The target is a DUF4783 domain-containing protein from Chitinophagaceae.

Target sequence: MKKLYKKILFTILCVFSMSVAVQAQEPLQEVVQYIRGGNVAGMAKYFDKSVGININNNQATYSASQAEIILKDFFTKNVVKDFNVAQSGNRENNAQWAIGDLTTSTGNYQLYVKISMINSKFLIKDFRFEKIDKKPTQ

Starting minibinder sequence: MEEKIIEIEEDGILAIIPITTYKGYTYFFILLKDKDGNFYFYRFVLTPSGKLKQLLKMSLPKDMDIEEKDMKKARFNLRKIFLKRIKND

Folding the sequences together gives this model.
């Protein structure tokens, strides 16, 4: 009985460690969930010290704290209803990106987000929001 | 009054990503690299009459890391989409 109990306890520890490692390996999916929830405070923990933000062709580079303010203001004015990822990519040097449809209270945006590995951390580097024009048939 | 008809070189297309088809309207994205090395993410609709309309053009960062394997996948996706459409017509 004691040998079996030690094996079970060891197995639980291995599963726990693997689960933590797996969760740490999916930063893009976590950022996507923060975007879908409009949770800027949550994603701000992953901001690089310098974040590019482009809103409707207005490009600027901000500090992490300024980027949080800019994005909070944007999502206050454009309340997120959904974010549907159309494409994502992953490069061997640990660049991850997603682009998709952001549905908001004021209309739809095409959203691009980029995450890069910097000093062994995945950090958000760039956001791009482009308002989608109304369809010609609508 | 910008260009309505976009001449897209097949070699510059990195991916074609279908979104949906509704009542004969086909919505999709094109990820493209132009001759100057700039990256764009376009949104298009193909109408039932066969007209291609640009809905959006989004500029992407110049430091966007796309490997040659992504370019080969993009060409495969383009041919797969067009071949599928021809067979269904």
């Amino acid at each position: 009985m004691k040998k079996l109990y030690k094996k079970i306890l060891f197995t639980i520890l291995c599963v726990f460690s693997m689960s933590v490692a797996v969760q740490a390996q999916e930063p893009l999916q976590e950022v996507v969930q923060y975007i879908r929830g409009g949770n800027v405070a949550g994603m701000a923990k992953y901001f690089d010290k310098s974040v590019g933000i482009n809103i409707n062709n207005n490009q600027a580079t901000y500090s992490a704290s300024q980027a949080e303010i800019i994005l909070k203001d944007f999502f206050t004015k454009n309340v997120v209803k959904d974010f549907n990822v159309a494409q994502s990519g992953n490069r061997e040097n640990n660049a991850q990106w997603a682009i998709g449809d952001l549905t908001t209270s004021t209309g739809n945006y095409q959203l691009y987000v980029k995450i890069s590995m910097i000093n062994s951390k995945f950090l958000i580097k760039d956001f791009r929001f482009e308002k989608i024009d109304k369809k010609p048939t609508q | 009054m910008e260009e309505k008809i976009i001449e897209i070189e097949e070699d510059g297309i990195l991916a074609i990503i279908p979104i949906t088809t509704y009542k004969g309207y086909t919505y999709f994205f094109i990820l493209l690299k132009d001759k100057d090395g700039n990256f764009y993410f376009y949104r298009f609709v193909l109408t039932p009459s066969g007209k291609l309309k640009q809905l959006l053009k989004m500029s992407l960062p110049k430091d966007m890391d796309i490997e040659e394997k992504d370019m080969k996948k993009a060409r495969f996706n383009l041919r797969k989409i067009f071949l599928k459409r021809i067979k269904n017509d």

Nothing here is measured in a laboratory: all structures and effects on binding are computational predictions.

## Round 1

What does F41->S/S59->D/D63->I do to the starting binder?

It is predicted to be harmful. The mutations remove an aromatic ring from binder strand 4, add an acid to strand 5 and make an acidic loop residue hydrophobic. Neither design can be placed reliably on the target, so no contact explains the decline. The start remains the running best.

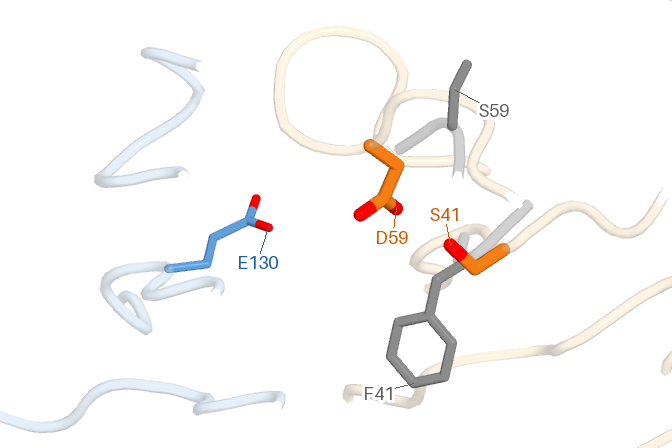
F41->S/S59->D near target E130, with old side chains in gray, new ones in orange and target residues in blue. Here and below, any dashes link polar atoms that lie close in one sampled model; the description keeps to bonds found in a majority of the models.

## Round 2

How does F29->H/M64->L/D65->Q fare?

The set is predicted to be harmless, though no real gain. Binder strand 3 receives a more polar ring, while a loop swaps one hydrophobic residue for another and loses a negative charge. The binding position is still unsettled, and the start is kept.

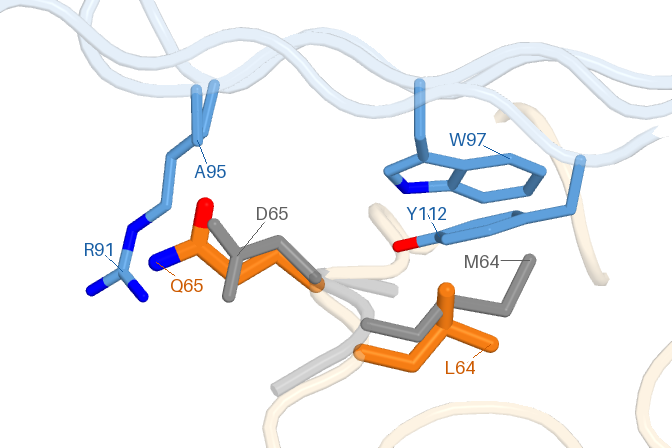
M64->L/D65->Q beside target R91, A95, W97 and Y112.

## Round 3

What comes of Y27->D/M64->V/D65->H?

This combination is predicted to be harmful. An acid replaces a tyrosine in binder strand 3, and the same two loop positions take valine and histidine. With no dependable model of the complex, the cause cannot be traced, and the mutations are dropped.

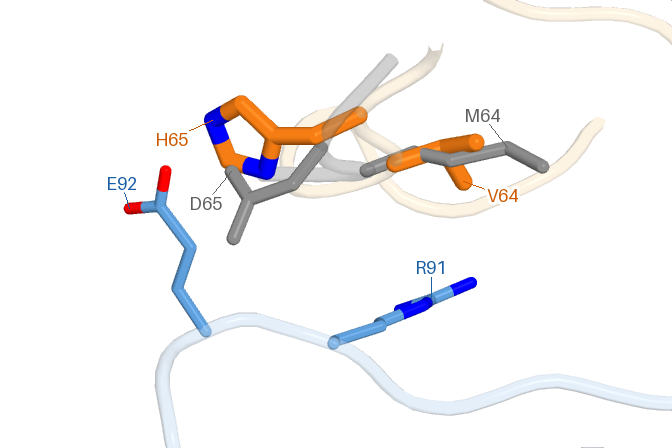
M64->V/D65->H beside target R91 and E92.

## Round 4

What is the effect of L56->Y/D63->E/D65->F?

The predicted effect is harmful. Aromatic rings enter binder strand 5 and the following loop, and the acid at position 63 grows longer. The added bulk brings no well-defined interface, so the start stays in place.

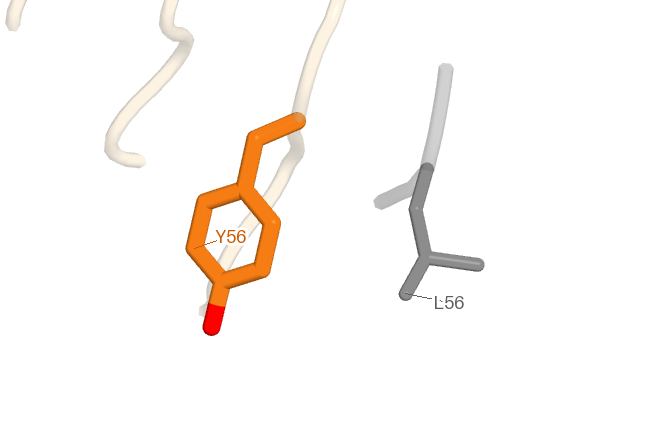
L56->Y, with no target residue close enough to be drawn.

## Round 5

How does the binder respond to R43->T/M58->F/E67->D?

Together they are predicted to be harmful. Binder strand 4 loses a long, positive side chain, strand 5 gains a ring, and a loop acid is shortened. Placement remains uncertain, and no one mutation can be blamed. None is kept.

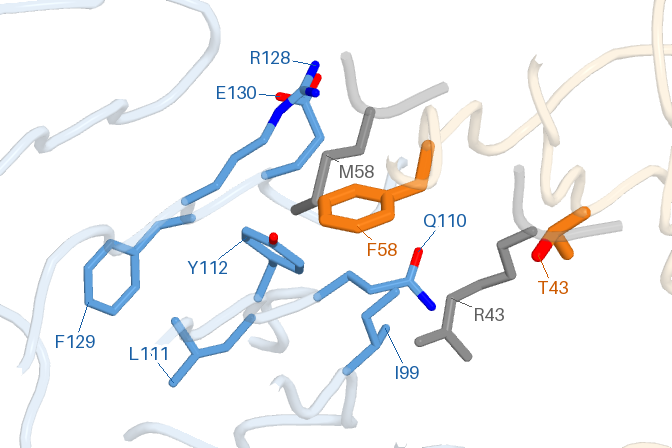
R43->T/M58->F with target I99, Q110, Y112, R128 and E130.

## Round 6

What happens with F29->W/K53->M/M58->V?

The trio is predicted to be harmful. It enlarges a ring in binder strand 3, while strand 5 loses a positive charge and takes a short, branched side chain at position 58. There are again no trustworthy contacts to interpret, and the start is still the running best.

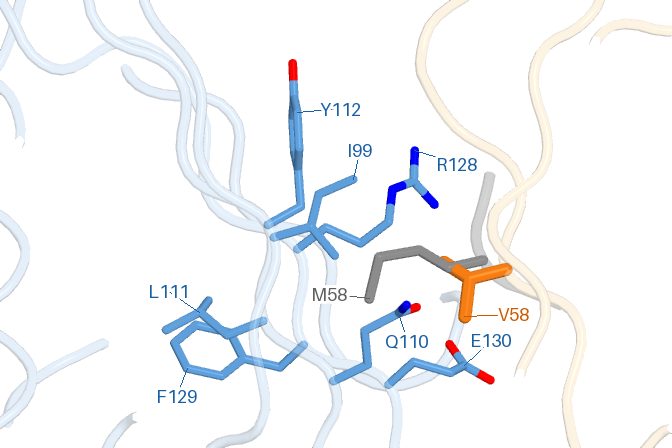
M58->V facing target I99, Q110, Y112, R128 and E130.

## Round 7

Where does P18->L/K23->E/M58->F lead?

It is predicted to be helpful, and becomes the running best. The binder now takes a defined position, with its F58 resting against target Q110, Y112, R128 and E130. A flat ring plausibly suits a surface made of a tyrosine and the carbon stems of long polar side chains.

Binder L18 in strand 2 and E23 in a loop have no lasting target contact, though replacing a proline could steady the binder's own sheet. F58 cannot take sole credit, since it also appears in the unfavorable set of round 5.

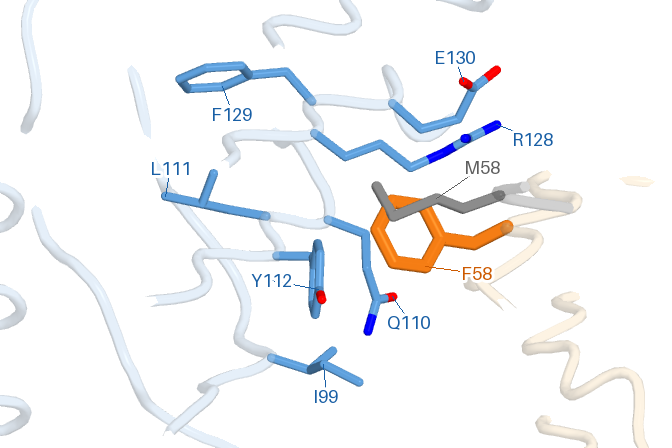
M58->F facing target I99, Q110, Y112, R128 and E130.

## Round 8

What does L55->Y/D63->H/A74->V do to the running best?

It is predicted to be very harmful and is discarded. Beforehand, binder L55 in strand 5 lies against target D133 and shares a backbone hydrogen bond with it. Binder D63 forms a salt bridge with target K114, and A74 in the binder's helix sits against target Q87. Afterward, the complex has no reliable arrangement. Losing the charge pair or crowding either of the other sites could be responsible.

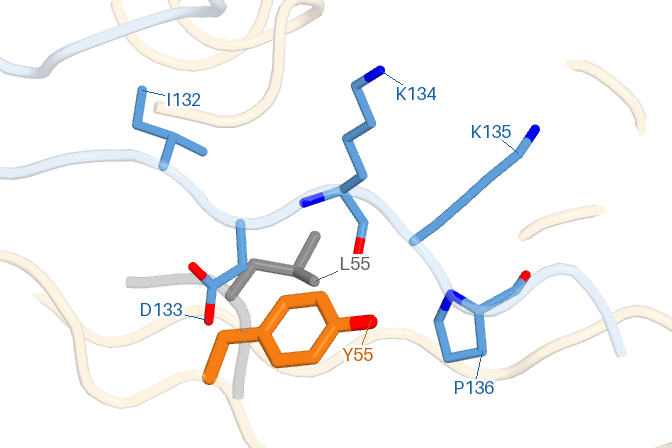
L55->Y with target residues I132 through P136.

## Round 9

What about D70->Q alone?

This single mutation is predicted to be very harmful. D70, in the binder's helix, only grazes target Q87, yet a longer, neutral glutamine leaves the binder without a clear position. So light a contact does not explain the loss. D70 stays.

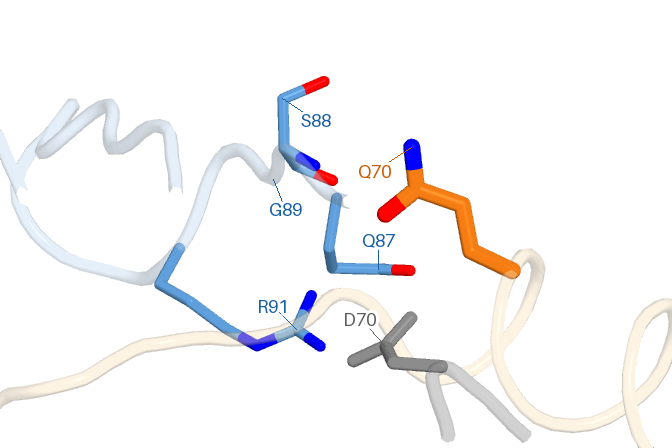
D70->Q near target Q87, S88, G89 and R91.

## Round 10

And D70->N?

It too is predicted to be very harmful, and is rejected. Asparagine is almost the same size as aspartate, but the defined interface disappears again. Both replacements remove a negative charge, which suggests that the charge matters, perhaps for the binder's helix or for attraction to nearby target R91.

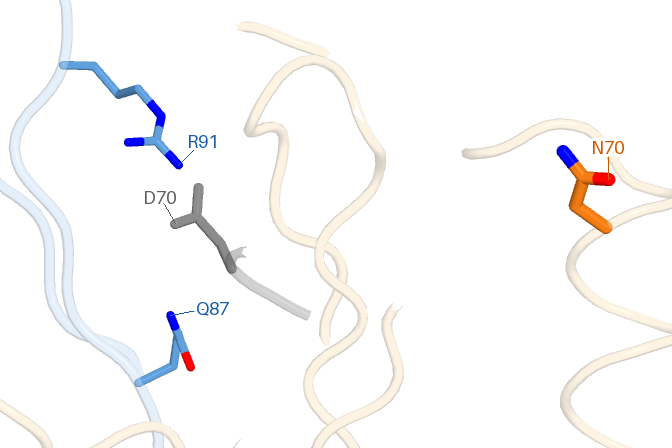
D70->N near target Q87 and R91.

## Round 11

What does L55->M do by itself?

The predicted result is very harmful, so leucine stays. Methionine is also hydrophobic and can make the same backbone hydrogen bond, yet the binder no longer settles against target D133 or anywhere else. Leucine's branched shape may help hold strand 5 in position.

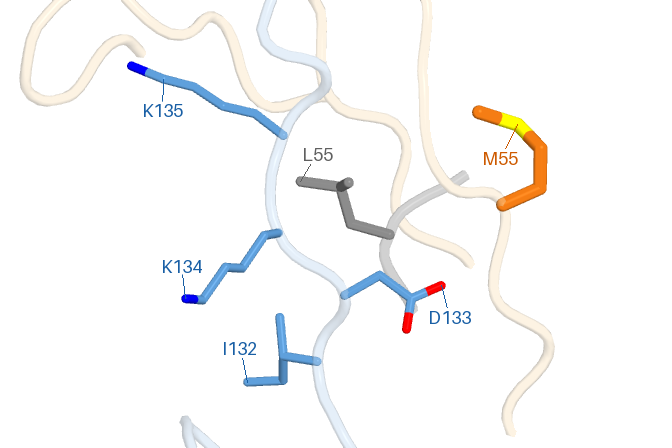
L55->M with target I132, D133, K134 and K135.

## Round 12

How does Y25->E turn out?

It is predicted to be very helpful and becomes the running best. In binder strand 3, Y25 lies against target K135 and hydrogen bonds to the backbone of target P136 and T137. Glutamate gives up those bonds but keeps the contact with K135 and adds a salt bridge to it. That charge pairing probably suits this lysine-rich end of the target.

The interface also shifts elsewhere. Binder K53 gains a hydrogen bond to the backbone of target K134, binder F58 reaches target I99, and binder P61 meets target R128. Meanwhile, binder Y27 leaves K135, binder R43 loses its salt bridge with target D101, and binder S59 loses a backbone hydrogen bond to R128.

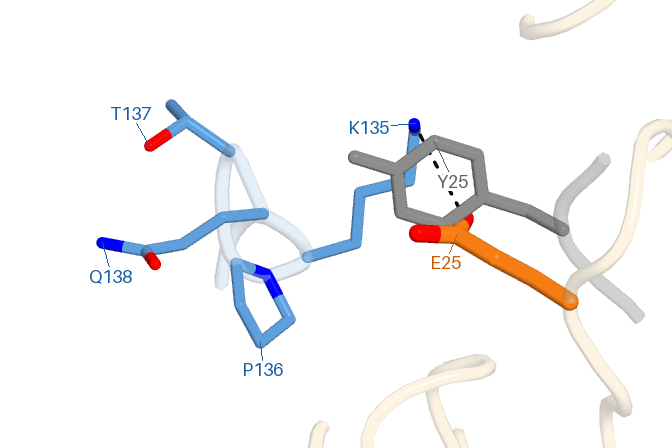
Y25->E with target K135, P136, T137 and Q138.

## Round 13

What follows from L55->A?

Alanine is predicted to be very harmful and is not kept. It removes most of the binder side chain that lies against target D133, and the placement becomes unreliable. As with methionine, the backbone can still form hydrogen bonds, so the side chain itself appears to matter.

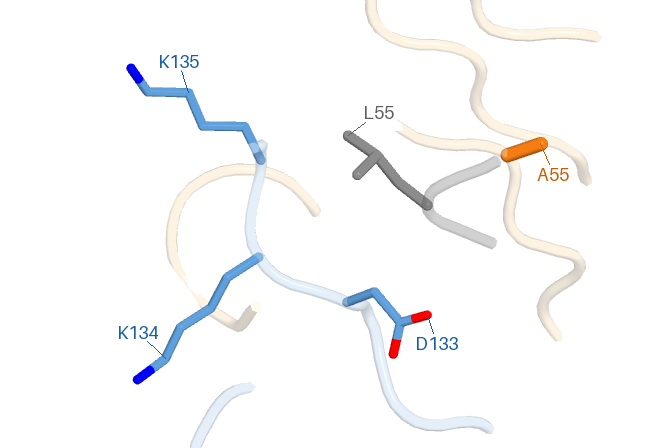
L55->A with target D133, K134 and K135.

## Round 14

How do L55->I/F58->M/R85->K act together?

Though chemically mild, they are predicted to be very harmful and are dropped. Isoleucine moves the branch point of the binder residue next to target D133. Methionine removes the ring covering target I99, Q110, Y112, R128 and E130. Lysine replaces binder R85, a helix residue that forms a salt bridge with target D101 and touches target N108. No clear interface survives, and the three effects cannot be separated.

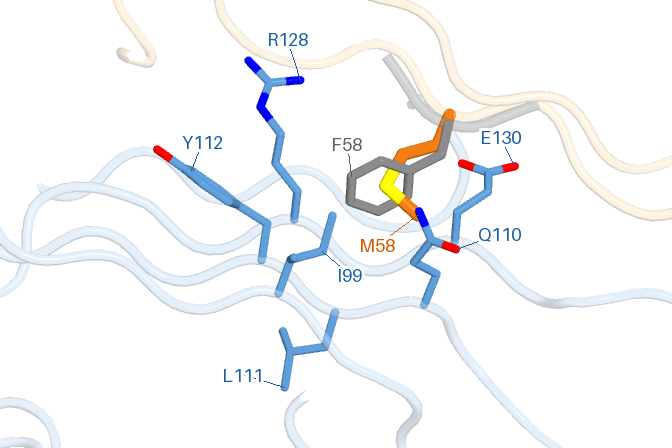
F58->M facing target I99, Q110, Y112, R128 and E130.

## Round 15

What is the outcome of K53->Y/L60->E/I81->Q?

The set is predicted to be very harmful, leaving the running best unchanged. Binder K53 normally bonds to the backbone of target K134 and leans on target P136. Binder L60 covers target Y112, and binder I81 in the helix nestles against target N84, A86 and D101. The variant has no dependable fit, possibly because two hydrophobic contacts turn polar just as the lysine is lost.

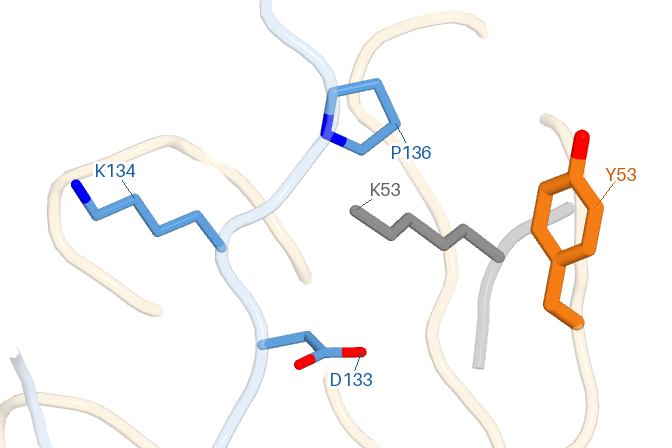
K53->Y with target D133, K134 and P136.

## Round 16

What does F39->Y/R43->I/M64->P bring?

It is predicted to be helpful, and all three mutations join the running best. Position 39 in binder strand 4 makes no persistent target contact with either ring. In the same strand, R43 gives up a hydrogen bond to target Q110 for an isoleucine that just brushes target I132, and binder F82 now also meets I132. In the loop, binder M64's backbone hydrogen bond to target R91 gives way to a faint touch from proline.

A more hydrophobic setting for I132 or a stiffer loop might outweigh the lost bonds, but no mutation is tested separately.

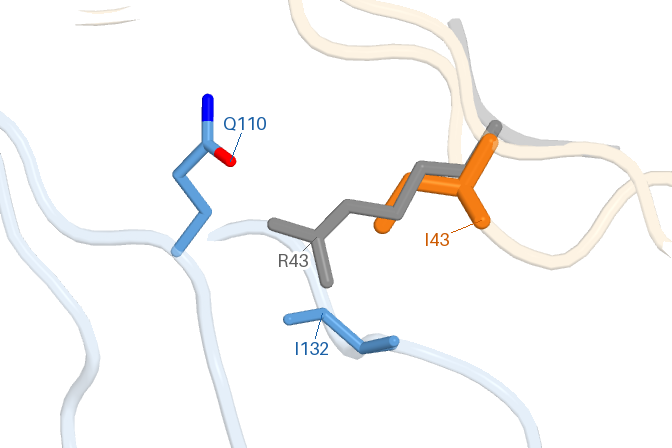
R43->I with target Q110 and I132.

## Round 17

How does F41->L/K53->S/I81->V fare?

This set is predicted to be very harmful and is set aside. Each mutation shrinks a binder side chain at the interface: F41 against target I99, K53 against target K134 and P136, and I81 against target N84, A86 and D101. The binder's position becomes uncertain, perhaps because the smaller residues leave gaps, though their individual shares are unknown.

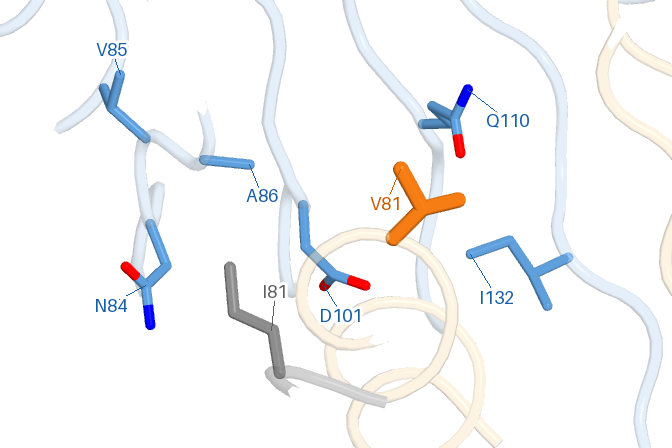
I81->V near target N84, V85, A86 and D101.

## Round 18

What does L60->E do on its own?

It is predicted to be harmful, though less so than the round 15 set containing it. Binder L60 in strand 5 rests on target Y112, whereas glutamate only skims target R128, without a salt bridge. Binder P61 and D63 pick up a contact and a hydrogen bond with Y112, respectively. However, binder F58 loses Y112, binder F41 loses target I99, and binder M71 loses target W97. A charge seems to unsettle this hydrophobic patch, and leucine is retained.

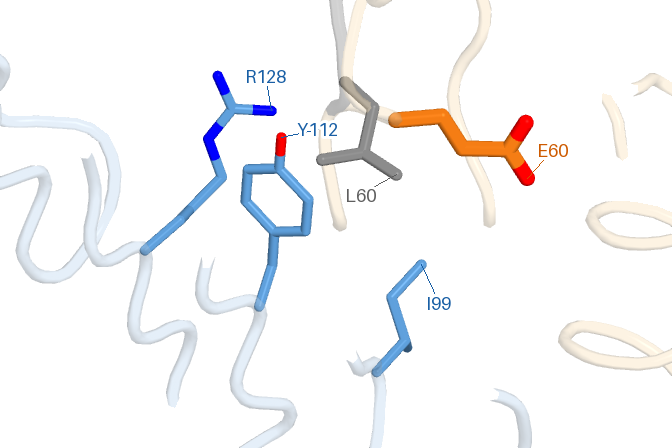
L60->E with target I99, Y112 and R128.

## Round 19

What comes of L60->I/E67->D/L78->E?

The combination is predicted to be very harmful and is not adopted. It reshapes the binder residue on target Y112 and shortens the loop acid that forms a salt bridge with target R91. It also puts a charge at binder L78, where the helix lies on target A86, G100 and Q110. The model no longer places the binder reliably. Burying an acid there is a plausible cause, but is not isolated.

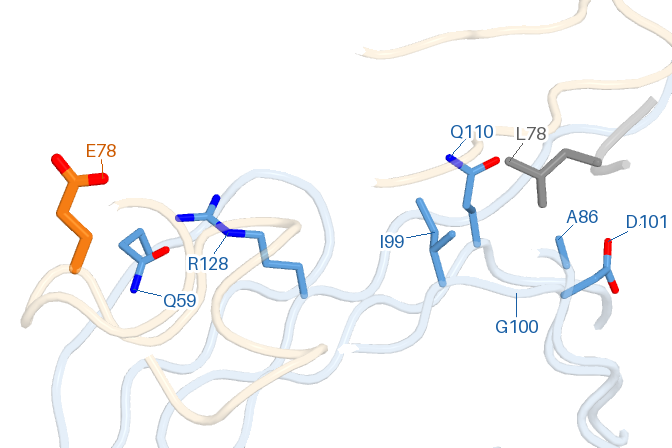
L78->E near target A86, I99, G100, D101 and Q110.

## The overall best design

The round 16 design is the overall best, carrying P18->L/K23->E/Y25->E/F39->Y/R43->I/M58->F/M64->P. It is predicted to be a large improvement on the start, with a confidently modelled interface.

Final sequence: MEEKIIEIEEDGILAIILITTYEGETYFFILLKDKDGNYYFYIFVLTPSGKLKQLLKFSLPKDPDIEEKDMKKARFNLRKIFLKRIKND

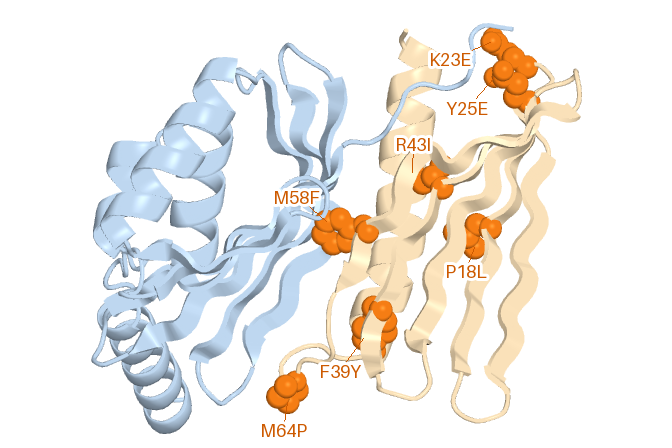
The whole final complex, with the target in pale blue, the binder in pale orange and side chains that differ from the start as orange spheres.

The predictions favor hydrophobic cover for the target's sheet. Binder F58 spans the patch around target I99, Y112 and R128, supported by F41 and L60. Binder I66 and M71 cover target W97, L78 and I81 lie by target A86, and L56 and F82 meet target I132. Much of this rests on modelled contacts and grouped mutations, with only L60 tested alone.

Around that center, the predictions favor complementary charges: binder E25 for target K135, D63 and D65 for target K114, E67 for target R91, and R85 for target D101. E25 has the clearest support. Along the target's tail, they favor leucine at binder position 55, with its backbone bonded to D133, and K53 reaching the backbone of K134.

They argue against replacing binder L55, neutralizing D70 or putting an acid at position 60. Less directly, they also disfavor shrinking the hydrophobic side chains that face the target's sheet or making them polar.